Side-chain recognition between a minibinder and a folate pathway kinase

The target is 2-amino-4-hydroxy-6-hydroxymethyldihydropteridine pyrophosphokinase, and the binder is a 70-residue helical protein. All structures and outcomes here are computed, and none has been measured at the bench.

Target sequence: MAEIDAATAWVGLGSNLDDPVAQVSRALGELCGIDQTYLLQASSLYASPPMGPPDQPEYVNAVAGLLTTLTPEALLDALQAIEQAHGRVRAGERWGPRTLDLDLLLYDELRLETERLTLPHPGLHERAFVLHPLAEVAPDLVIPGRGTLRALLRDCPAGALRPIGKAGPAQA

Starting design: MTEKERKERRLRELMLFLKVIIKRMFKQGDSKEEMLDTIEFSFGNEDEEIREQLLEEAEKIIEELFRERR

This is the structural model for those sequences.
Amino acid sequence: MAEIDAATAWVGLGSNLDDPVAQVSRALGELCGIDQTYLLQASSLYASPPMGPPDQPEYVNAVAGLLTTLTPEALLDALQAIEQAHGRVRAGERWGPRTLDLDLLLYDELRLETERLTLPHPGLHERAFVLHPLAEVAPDLVIPGRGTLRALLRDCPAGALRPIGKAGPAQA
Amino acid sequence: MTEKERKERRLRELMLFLKVIIKRMFKQGDSKEEMLDTIEFSFGNEDEEIREQLLEEAEKIIEELFRERR
Repeated sequence: MAEIDAATAWVGLGSNLDDPVAQVSRALGELCGIDQTYLLQASSLYASPPMGPPDQPEYVNAVAGLLTTLTPEALLDALQAIEQAHGRVRAGERWGPRTLDLDLLLYDELRLETERLTLPHPGLHERAFVLHPLAEVAPDLVIPGRGTLRALLRDCPAGALRPIGKAGPAQA
Repeated sequence: MTEKERKERRLRELMLFLKVIIKRMFKQGDSKEEMLDTIEFSFGNEDEEIREQLLEEAEKIIEELFRERR
């Protein structure tokens, strides 16, 4: 039997607009609709305080591990299409409300920098709302060029970030 | 290619991915229930007949993996 040449990709999901729990939950299901792409793991949903203007709603974040045979750029195209379908808000401040963000965080152990895509995702090694959900579902992960997830967490405490439930595969 | 042939091809492709997905979830330490829940979620957009066949096969693969571990 021929081997399937598939990659593990990690995707960050975030929203702070128009019922963020629902936005992230729907997006998780929509990841399963991406061609040749299948769910391996999904973290809990996490709530975190807003960045930037203090009058913004809390963010809801999660991560998903996917099995895919798409190239990194093809996967990015699919993620961007999902964001567009959610009516991504582009007006306002750098840290303004977002209906949905989908970030390609990792693609196997690939290190890549093009005009469209940087892998590992820039700054993921410093962001509690990425590192803590990743630690829930992949505690032994190694971030290319940055070290182990366990080591990165020592320098990145959760702060006000908290799990608020699951939206992917049924809650146990 | 006919619509029927596309559906049959789709099922064969999904069966190959199913084996890979289950093996990876098993290595992660997922329980049988967790693996079946993830599979049901991941293939929720497929036709009902396809979903039923995938879940039936998934249970067989999962049971075999646990038996081999013992």

The design lays two helices against the target. From the first, Leu14, Leu16, Phe17, Val20 and Ile21 cover a patch formed by the target's Met1, Ile4, Tyr38, Leu40, Leu67 and Thr69, while Arg24 and Gln28 hydrogen-bond to the target's Thr8 and Gln41, respectively. From the second, Phe41 sits between a target helix and the loop bearing Pro169, and Ser42 hydrogen-bonds to the backbone of the target's Leu39. Each round edits the template, meaning the best design so far, and is judged against it.

Round 1. Leucine goes in place of Glu13, which grazes the target's Gln36, and tyrosine in place of Phe17, which lies against the target's Ile4, Tyr38 and Thr69. The variant is expected to be a much weaker binder, and the template stays. No reliable placement emerges, so the contacts cannot show which edit is responsible.

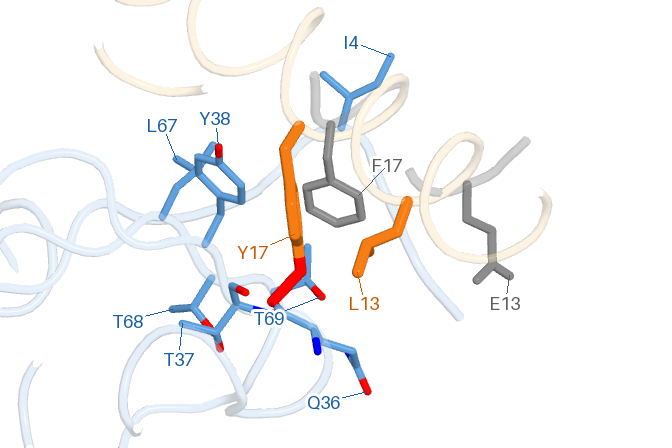
Tyrosine in place of Phe17 and leucine in place of Glu13 near the target's Ile4, Gln36, Tyr38 and Thr69, with old side chains gray, new ones orange and target residues blue. In every panel, a dashed line is a polar contact in that particular model; only those that persist from model to model count as bonds in the text.

Round 2. The edit is arginine in place of Lys4, a first-helix residue with no lasting hold on the target. Predicted binding is essentially unchanged, and the edit is dropped. Arginine finds no steady partner either, as might be expected when one positive side chain replaces another outside the interface.

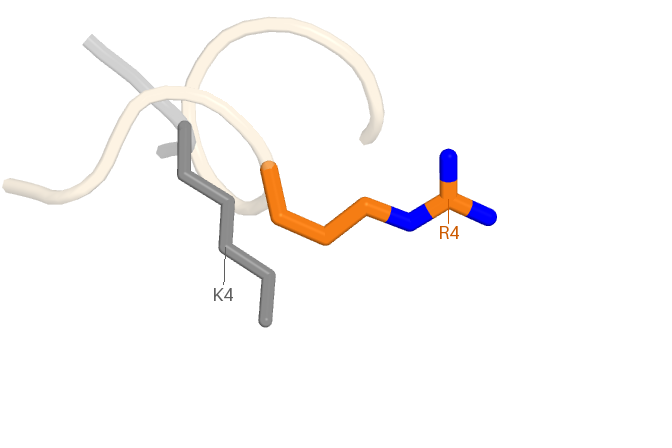
Arginine in place of Lys4, with no target residue near enough to draw.

Round 3. Tyrosine is tried in place of Phe17, now with glutamine in place of Met25. The phenylalanine rests on the target's Ile4, Tyr38 and Thr69, and the methionine brushes its Leu40. This design is expected to be a stronger binder and becomes the template. Tyr17 keeps the ring's contacts and adds a hydrogen bond to Thr69, while Gln25 bonds to the backbone of Leu40. Either bond may help. Since tyrosine is accommodated here, the loss in round 1 probably involves Leu13 or the absence of Gln25.

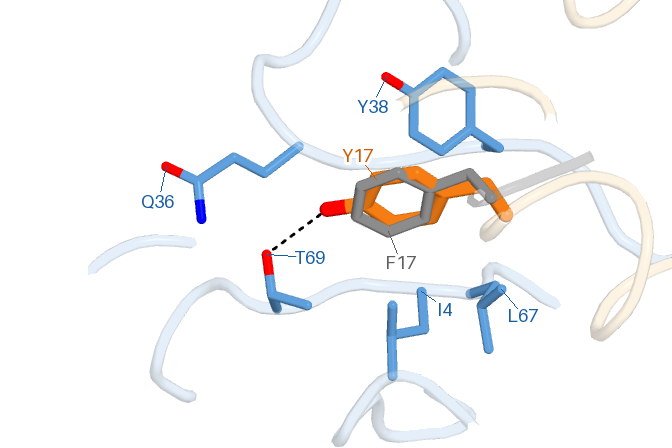
Tyrosine in place of Phe17 beside the target's Ile4, Tyr38 and Thr69.

Round 4. Threonine stands in place of Ile21, which contacts the target's Tyr38 and Leu40, and aspartate in place of Ser42, which hydrogen-bonds to the backbone of its Leu39. A far weaker binder is expected, and neither edit is kept. The complex cannot be modelled with confidence. Threonine may be too polar for this greasy patch, and aspartate, unlike serine, cannot ordinarily donate a hydrogen bond.

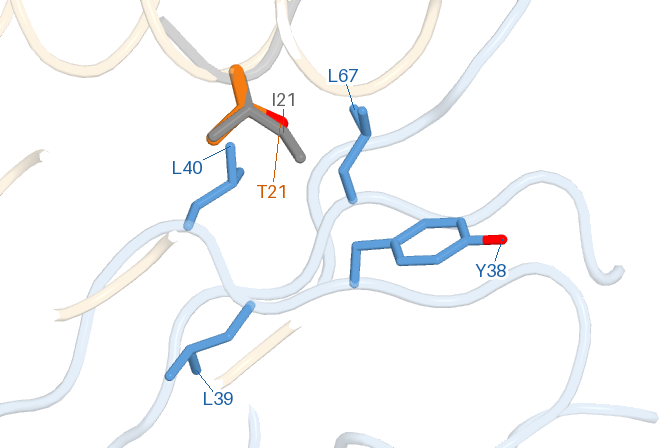
Threonine in place of Ile21, laid onto the template's pose near the target's Tyr38, Leu40 and Leu67.

Round 5. The edits are leucine in place of Glu34, which has no regular target partner, and aspartate in place of Asn45, a loop residue skimming the target's Cys32 and Gly33. The result is expected to be a much weaker binder and is set aside. Its position on the target is uncertain, and such slight original contacts do not explain the loss.

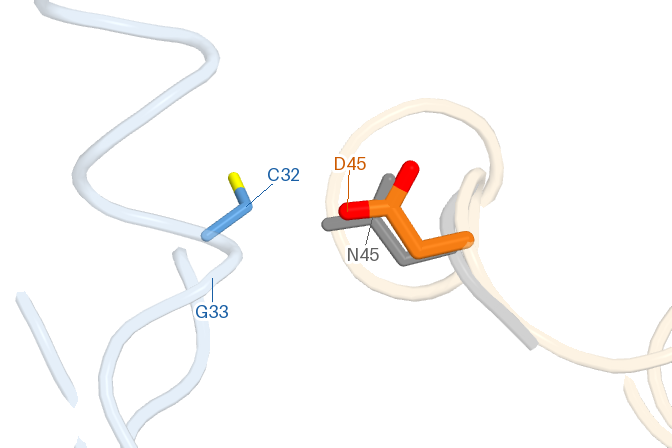
Aspartate in place of Asn45, laid onto the template's pose near the target's Cys32 and Gly33.

Round 6. Arginine goes in place of Leu14, which leans on the target's Tyr38, and glutamate in place of Phe41, which nestles among its Leu28, Gly29, Cys32, Leu39, Gly168 and Pro169. The expectation is a weaker binder, so the template holds. The variant docks differently, with Arg14 just reaching the target's Leu40 and Glu41 making no lasting contact. Both edits put charge where nonpolar surfaces met, which probably disfavors the original arrangement.

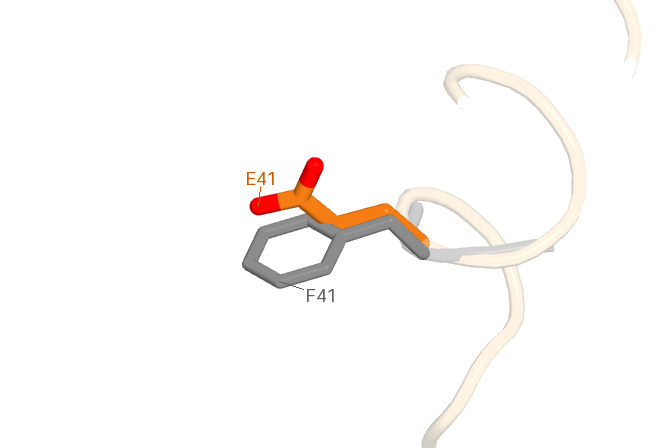
Glutamate in place of Phe41, with the template laid onto the new pose and no target residue near enough to draw.

Round 7. This round puts tyrosine in place of Arg24 and histidine in place of Phe43. The arginine hydrogen-bonds to the target's Thr8 and Ala6 backbone and touches its Leu40; the phenylalanine meets its Tyr38. The variant is expected to be a far weaker binder and is discarded. No dependable complex is predicted. A rigid ring is unlikely to reproduce arginine's spread of hydrogen-bond donors, and histidine offers Tyr38 a more polar partner, so either could contribute.

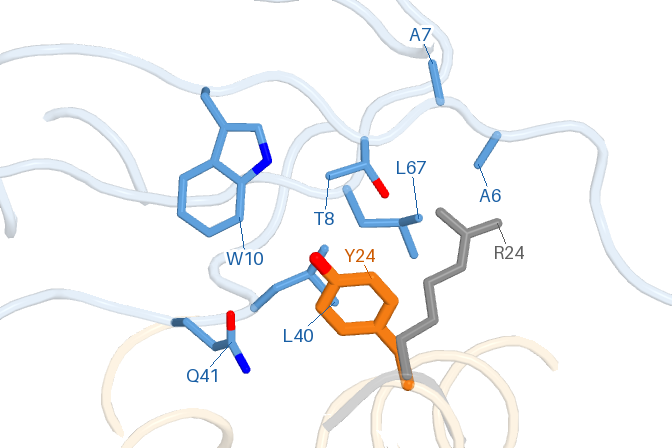
Tyrosine in place of Arg24, laid onto the template's pose near the target's Ala6, Thr8 and Leu40.

Round 8. Tryptophan is set in place of Leu14, next to the target's Tyr38, and methionine in place of Leu16, which touches its Ile4. Together they give what is expected to be a much weaker binder, and the template remains. Trp14 still meets Tyr38, but Met16 only grazes Ile4. Elsewhere, the binder's Tyr17 loses its bond to Thr69, Ser42 its packing against Leu39, and Phe43 its contact with Tyr38. The bulky indole may be prying neighbors loose, though its effect is not isolated.

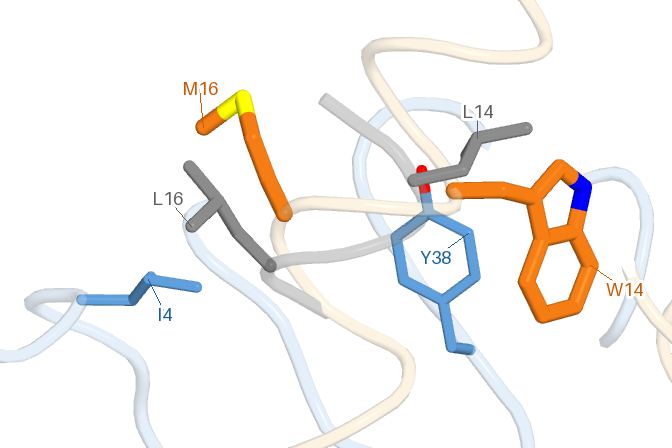
Tryptophan in place of Leu14 and methionine in place of Leu16, with the target's Ile4 and Tyr38.

Round 9. Histidine comes in place of Tyr17, which covers the target's Ile4 and Tyr38 and bonds to its Thr69, and asparagine in place of Ser42, partner to the target's Leu39 backbone. The design is expected to be a weaker binder and is not adopted. His17 bonds to Tyr38 but no longer reaches Thr69. Asn42 keeps the backbone bond and also touches Tyr38. The binder's Gln28 gains a bond to the target's Gln41, while Gln25 loses its bond to Leu40. The shorter ring and these shifts may leave a poorer overall fit.

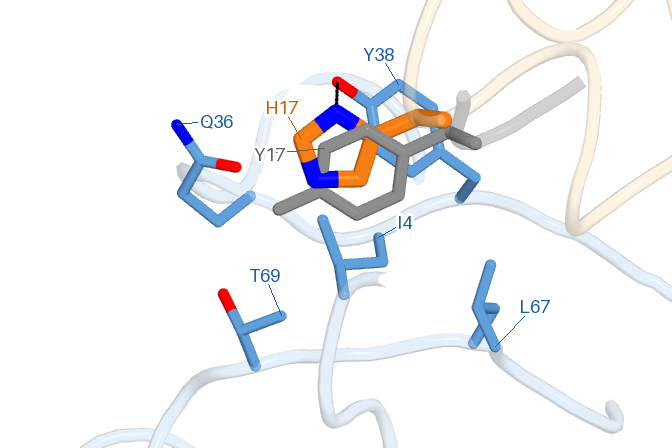
Histidine in place of Tyr17 near the target's Ile4, Tyr38 and Thr69.

Round 10. The edits are glutamate in place of Leu16, which adjoins the target's Ile4, and leucine in place of Phe43, which adjoins its Tyr38. A much weaker binder is expected, leaving the template as it is. The prediction settles on no clear binding mode. Charge beside Ile4 and the loss of an aromatic partner for Tyr38 are both plausible causes.

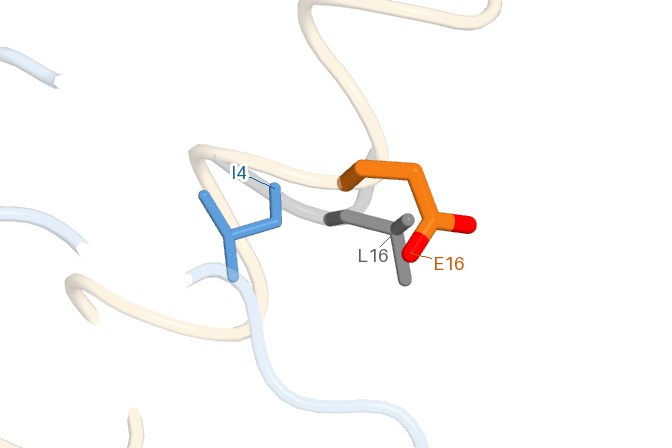
Glutamate in place of Leu16 beside the target's Ile4.

Round 11. Asparagine goes in place of Lys23, which forms a salt bridge with the target's Glu3, and methionine in place of Phe41, which spans the hollow between the target's helix and Pro169 loop. This variant is expected to be a weaker binder and is passed over. Asn23 has no steady partner. Met41 keeps the target's Cys32, Leu39 and Gly168 but gives up Leu28, Gly29 and Pro169, and the binder's Tyr17 parts from Thr69. A slender chain seems to fill the hollow less well than a ring, although the missing salt bridge may also matter.

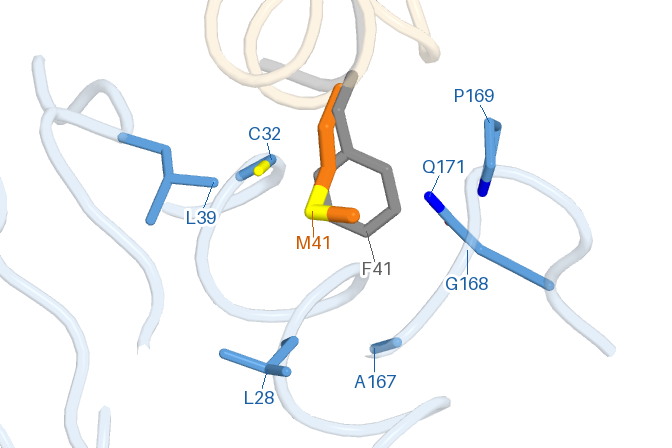
Methionine in place of Phe41 among the target's Leu28, Cys32, Leu39, Gly168 and Pro169.

Round 12. The sole edit is tyrosine in place of Gln28, which lies against the target's Gln41 near the end of the binder's first helix. A stronger binder is expected, and it becomes the template. Tyr28 retains Gln41 and extends to the target's Trp10 and Ala138. The gain belongs to this edit, probably because a less polar side chain buries more surface than glutamine does.

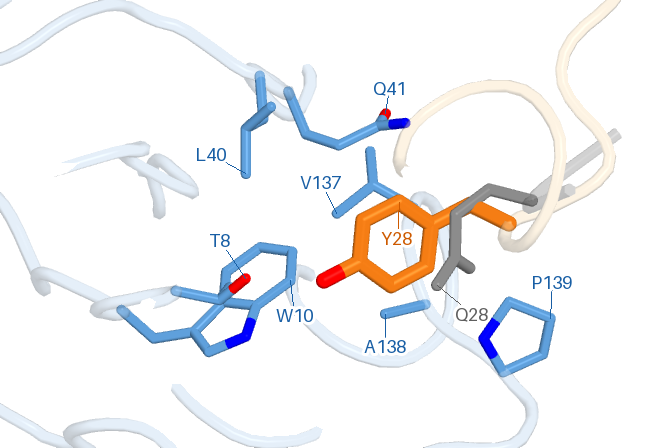
Tyrosine in place of Gln28 near the target's Trp10, Gln41 and Ala138.

Round 13. Valine goes in place of Ile21, which touches the target's Tyr38, Leu40 and Leu67, and methionine in place of Tyr28, which meets its Trp10, Gln41 and Ala138. The design is expected to be a stronger binder, and both edits enter the template. Val21 keeps Leu40 and Leu67, Met28 settles against Leu40 and Gln41, and the binder's Asp30 now reaches Gln41. Contact with Trp10 and Ala138 thus appears dispensable. The trimmer side chains may let the helix seat more closely, but their shares cannot be separated.

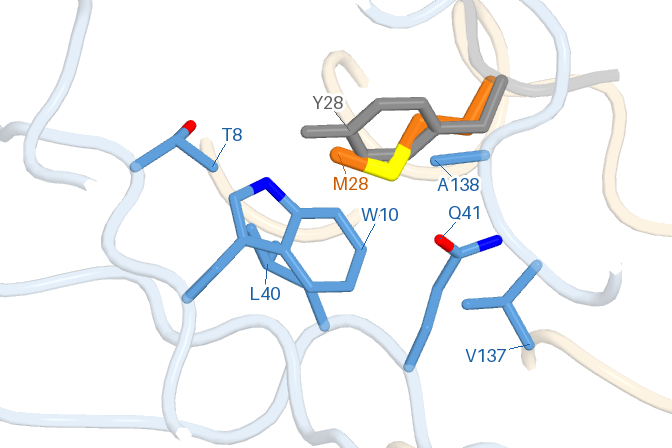
Methionine in place of Tyr28 near the target's Trp10, Leu40, Gln41 and Ala138.

Round 14. Alanine is tried in place of Leu16, which contacts the target's Ile4, with methionine in place of Leu36, which makes no regular target contact. The variant is expected to bind about as well as the template, which is retained. Ala16 still touches Ile4, and Met36 stays out of the interface. Position 16 apparently needs little bulk.

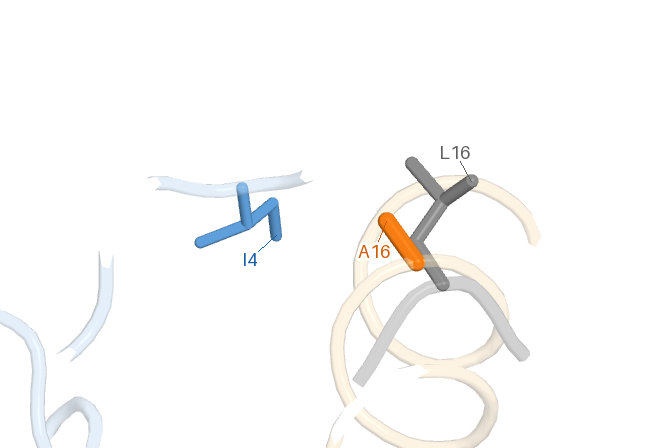
Alanine in place of Leu16 beside the target's Ile4.

Round 15. Isoleucine stands in place of Leu14, which rests against the target's Tyr38. The outcome is expected to be a weaker binder, so leucine stays. Ile14 only skims Tyr38, and new contacts from the binder's Lys23 and Arg24 to the target's Glu3 and Leu40 do not compensate. The two isomers are equal in size, which suggests that shape matters: isoleucine branches nearer the backbone and also suits a helix less well.

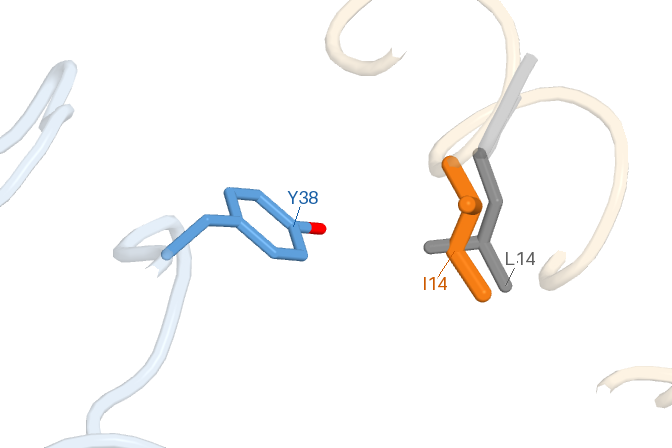
Isoleucine in place of Leu14 beside the target's Tyr38.

Round 16. The edit is serine in place of Phe41, whose ring is bordered by the target's Leu28, Gly29, Cys32, Leu39, Gly168 and Pro169. A far weaker binder is expected, and the edit is rejected. No trustworthy complex results. Serine probably leaves the hollow unfilled, and this lone edit supports the reading of rounds 6 and 11 that the ring is an anchor.

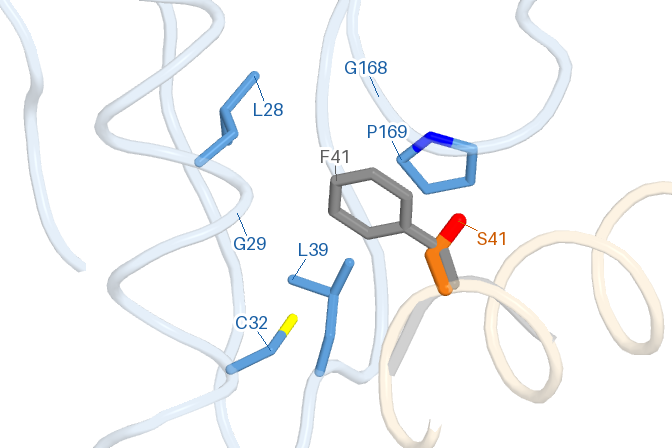
Serine in place of Phe41, laid onto the template's pose among the target's Leu28, Cys32, Leu39 and Pro169.

Round 17. Lysine goes in place of Val20, which lies between the target's Ile4 and Leu67. The variant is expected to be a much weaker binder, and the template stands. Lys20 keeps Leu67 but loses Ile4, while the binder's Tyr17 and Arg24 pick up Leu67 and Leu40, respectively. A long, charged side chain probably fits badly in this nonpolar gap, and no salt bridge appears to offset the cost.

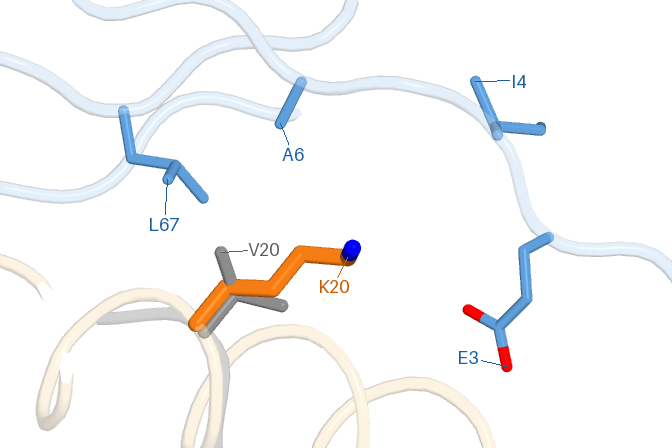
Lysine in place of Val20 near the target's Glu3, Ile4 and Leu67.

The best design is the template from round 13, which differs from the start by Tyr17, Val21, Gln25 and Met28. Its interface is modelled with confidence, and it is expected to be a far stronger binder than the starting design.

Final design: MTEKERKERRLRELMLYLKVVIKRQFKMGDSKEEMLDTIEFSFGNEDEEIREQLLEEAEKIIEELFRERR

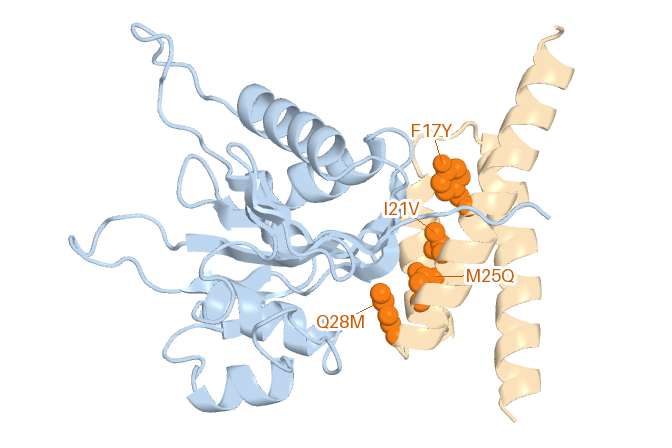
The whole final complex, with the target pale blue, the binder pale orange and side chains that differ from the start as orange spheres.

The predictions favor a close-fitting nonpolar core edged with hydrogen bonds. The clearest preferences, each tested by a lone edit, are phenylalanine at binder position 41 beside the target's Cys32, Leu39 and Pro169, valine at 20 between its Ile4 and Leu67, and leucine at 14 against its Tyr38. At 28, tyrosine or methionine is favored over glutamine beside the target's Gln41.

Paired edits give less certain guidance. They favor the binder's Tyr17 bonding to Thr69, Gln25 bonding to the Leu40 backbone, and a compact nonpolar side chain at 21. They also argue for keeping Arg24 against the target's Ala6 and Thr8, Ser42 against Leu39, and Phe43 against Tyr38, while position 16 accepts alanine. The predictions disfavor charge in the nonpolar patches, smaller side chains at 41, and extra bulk or altered branching at 14.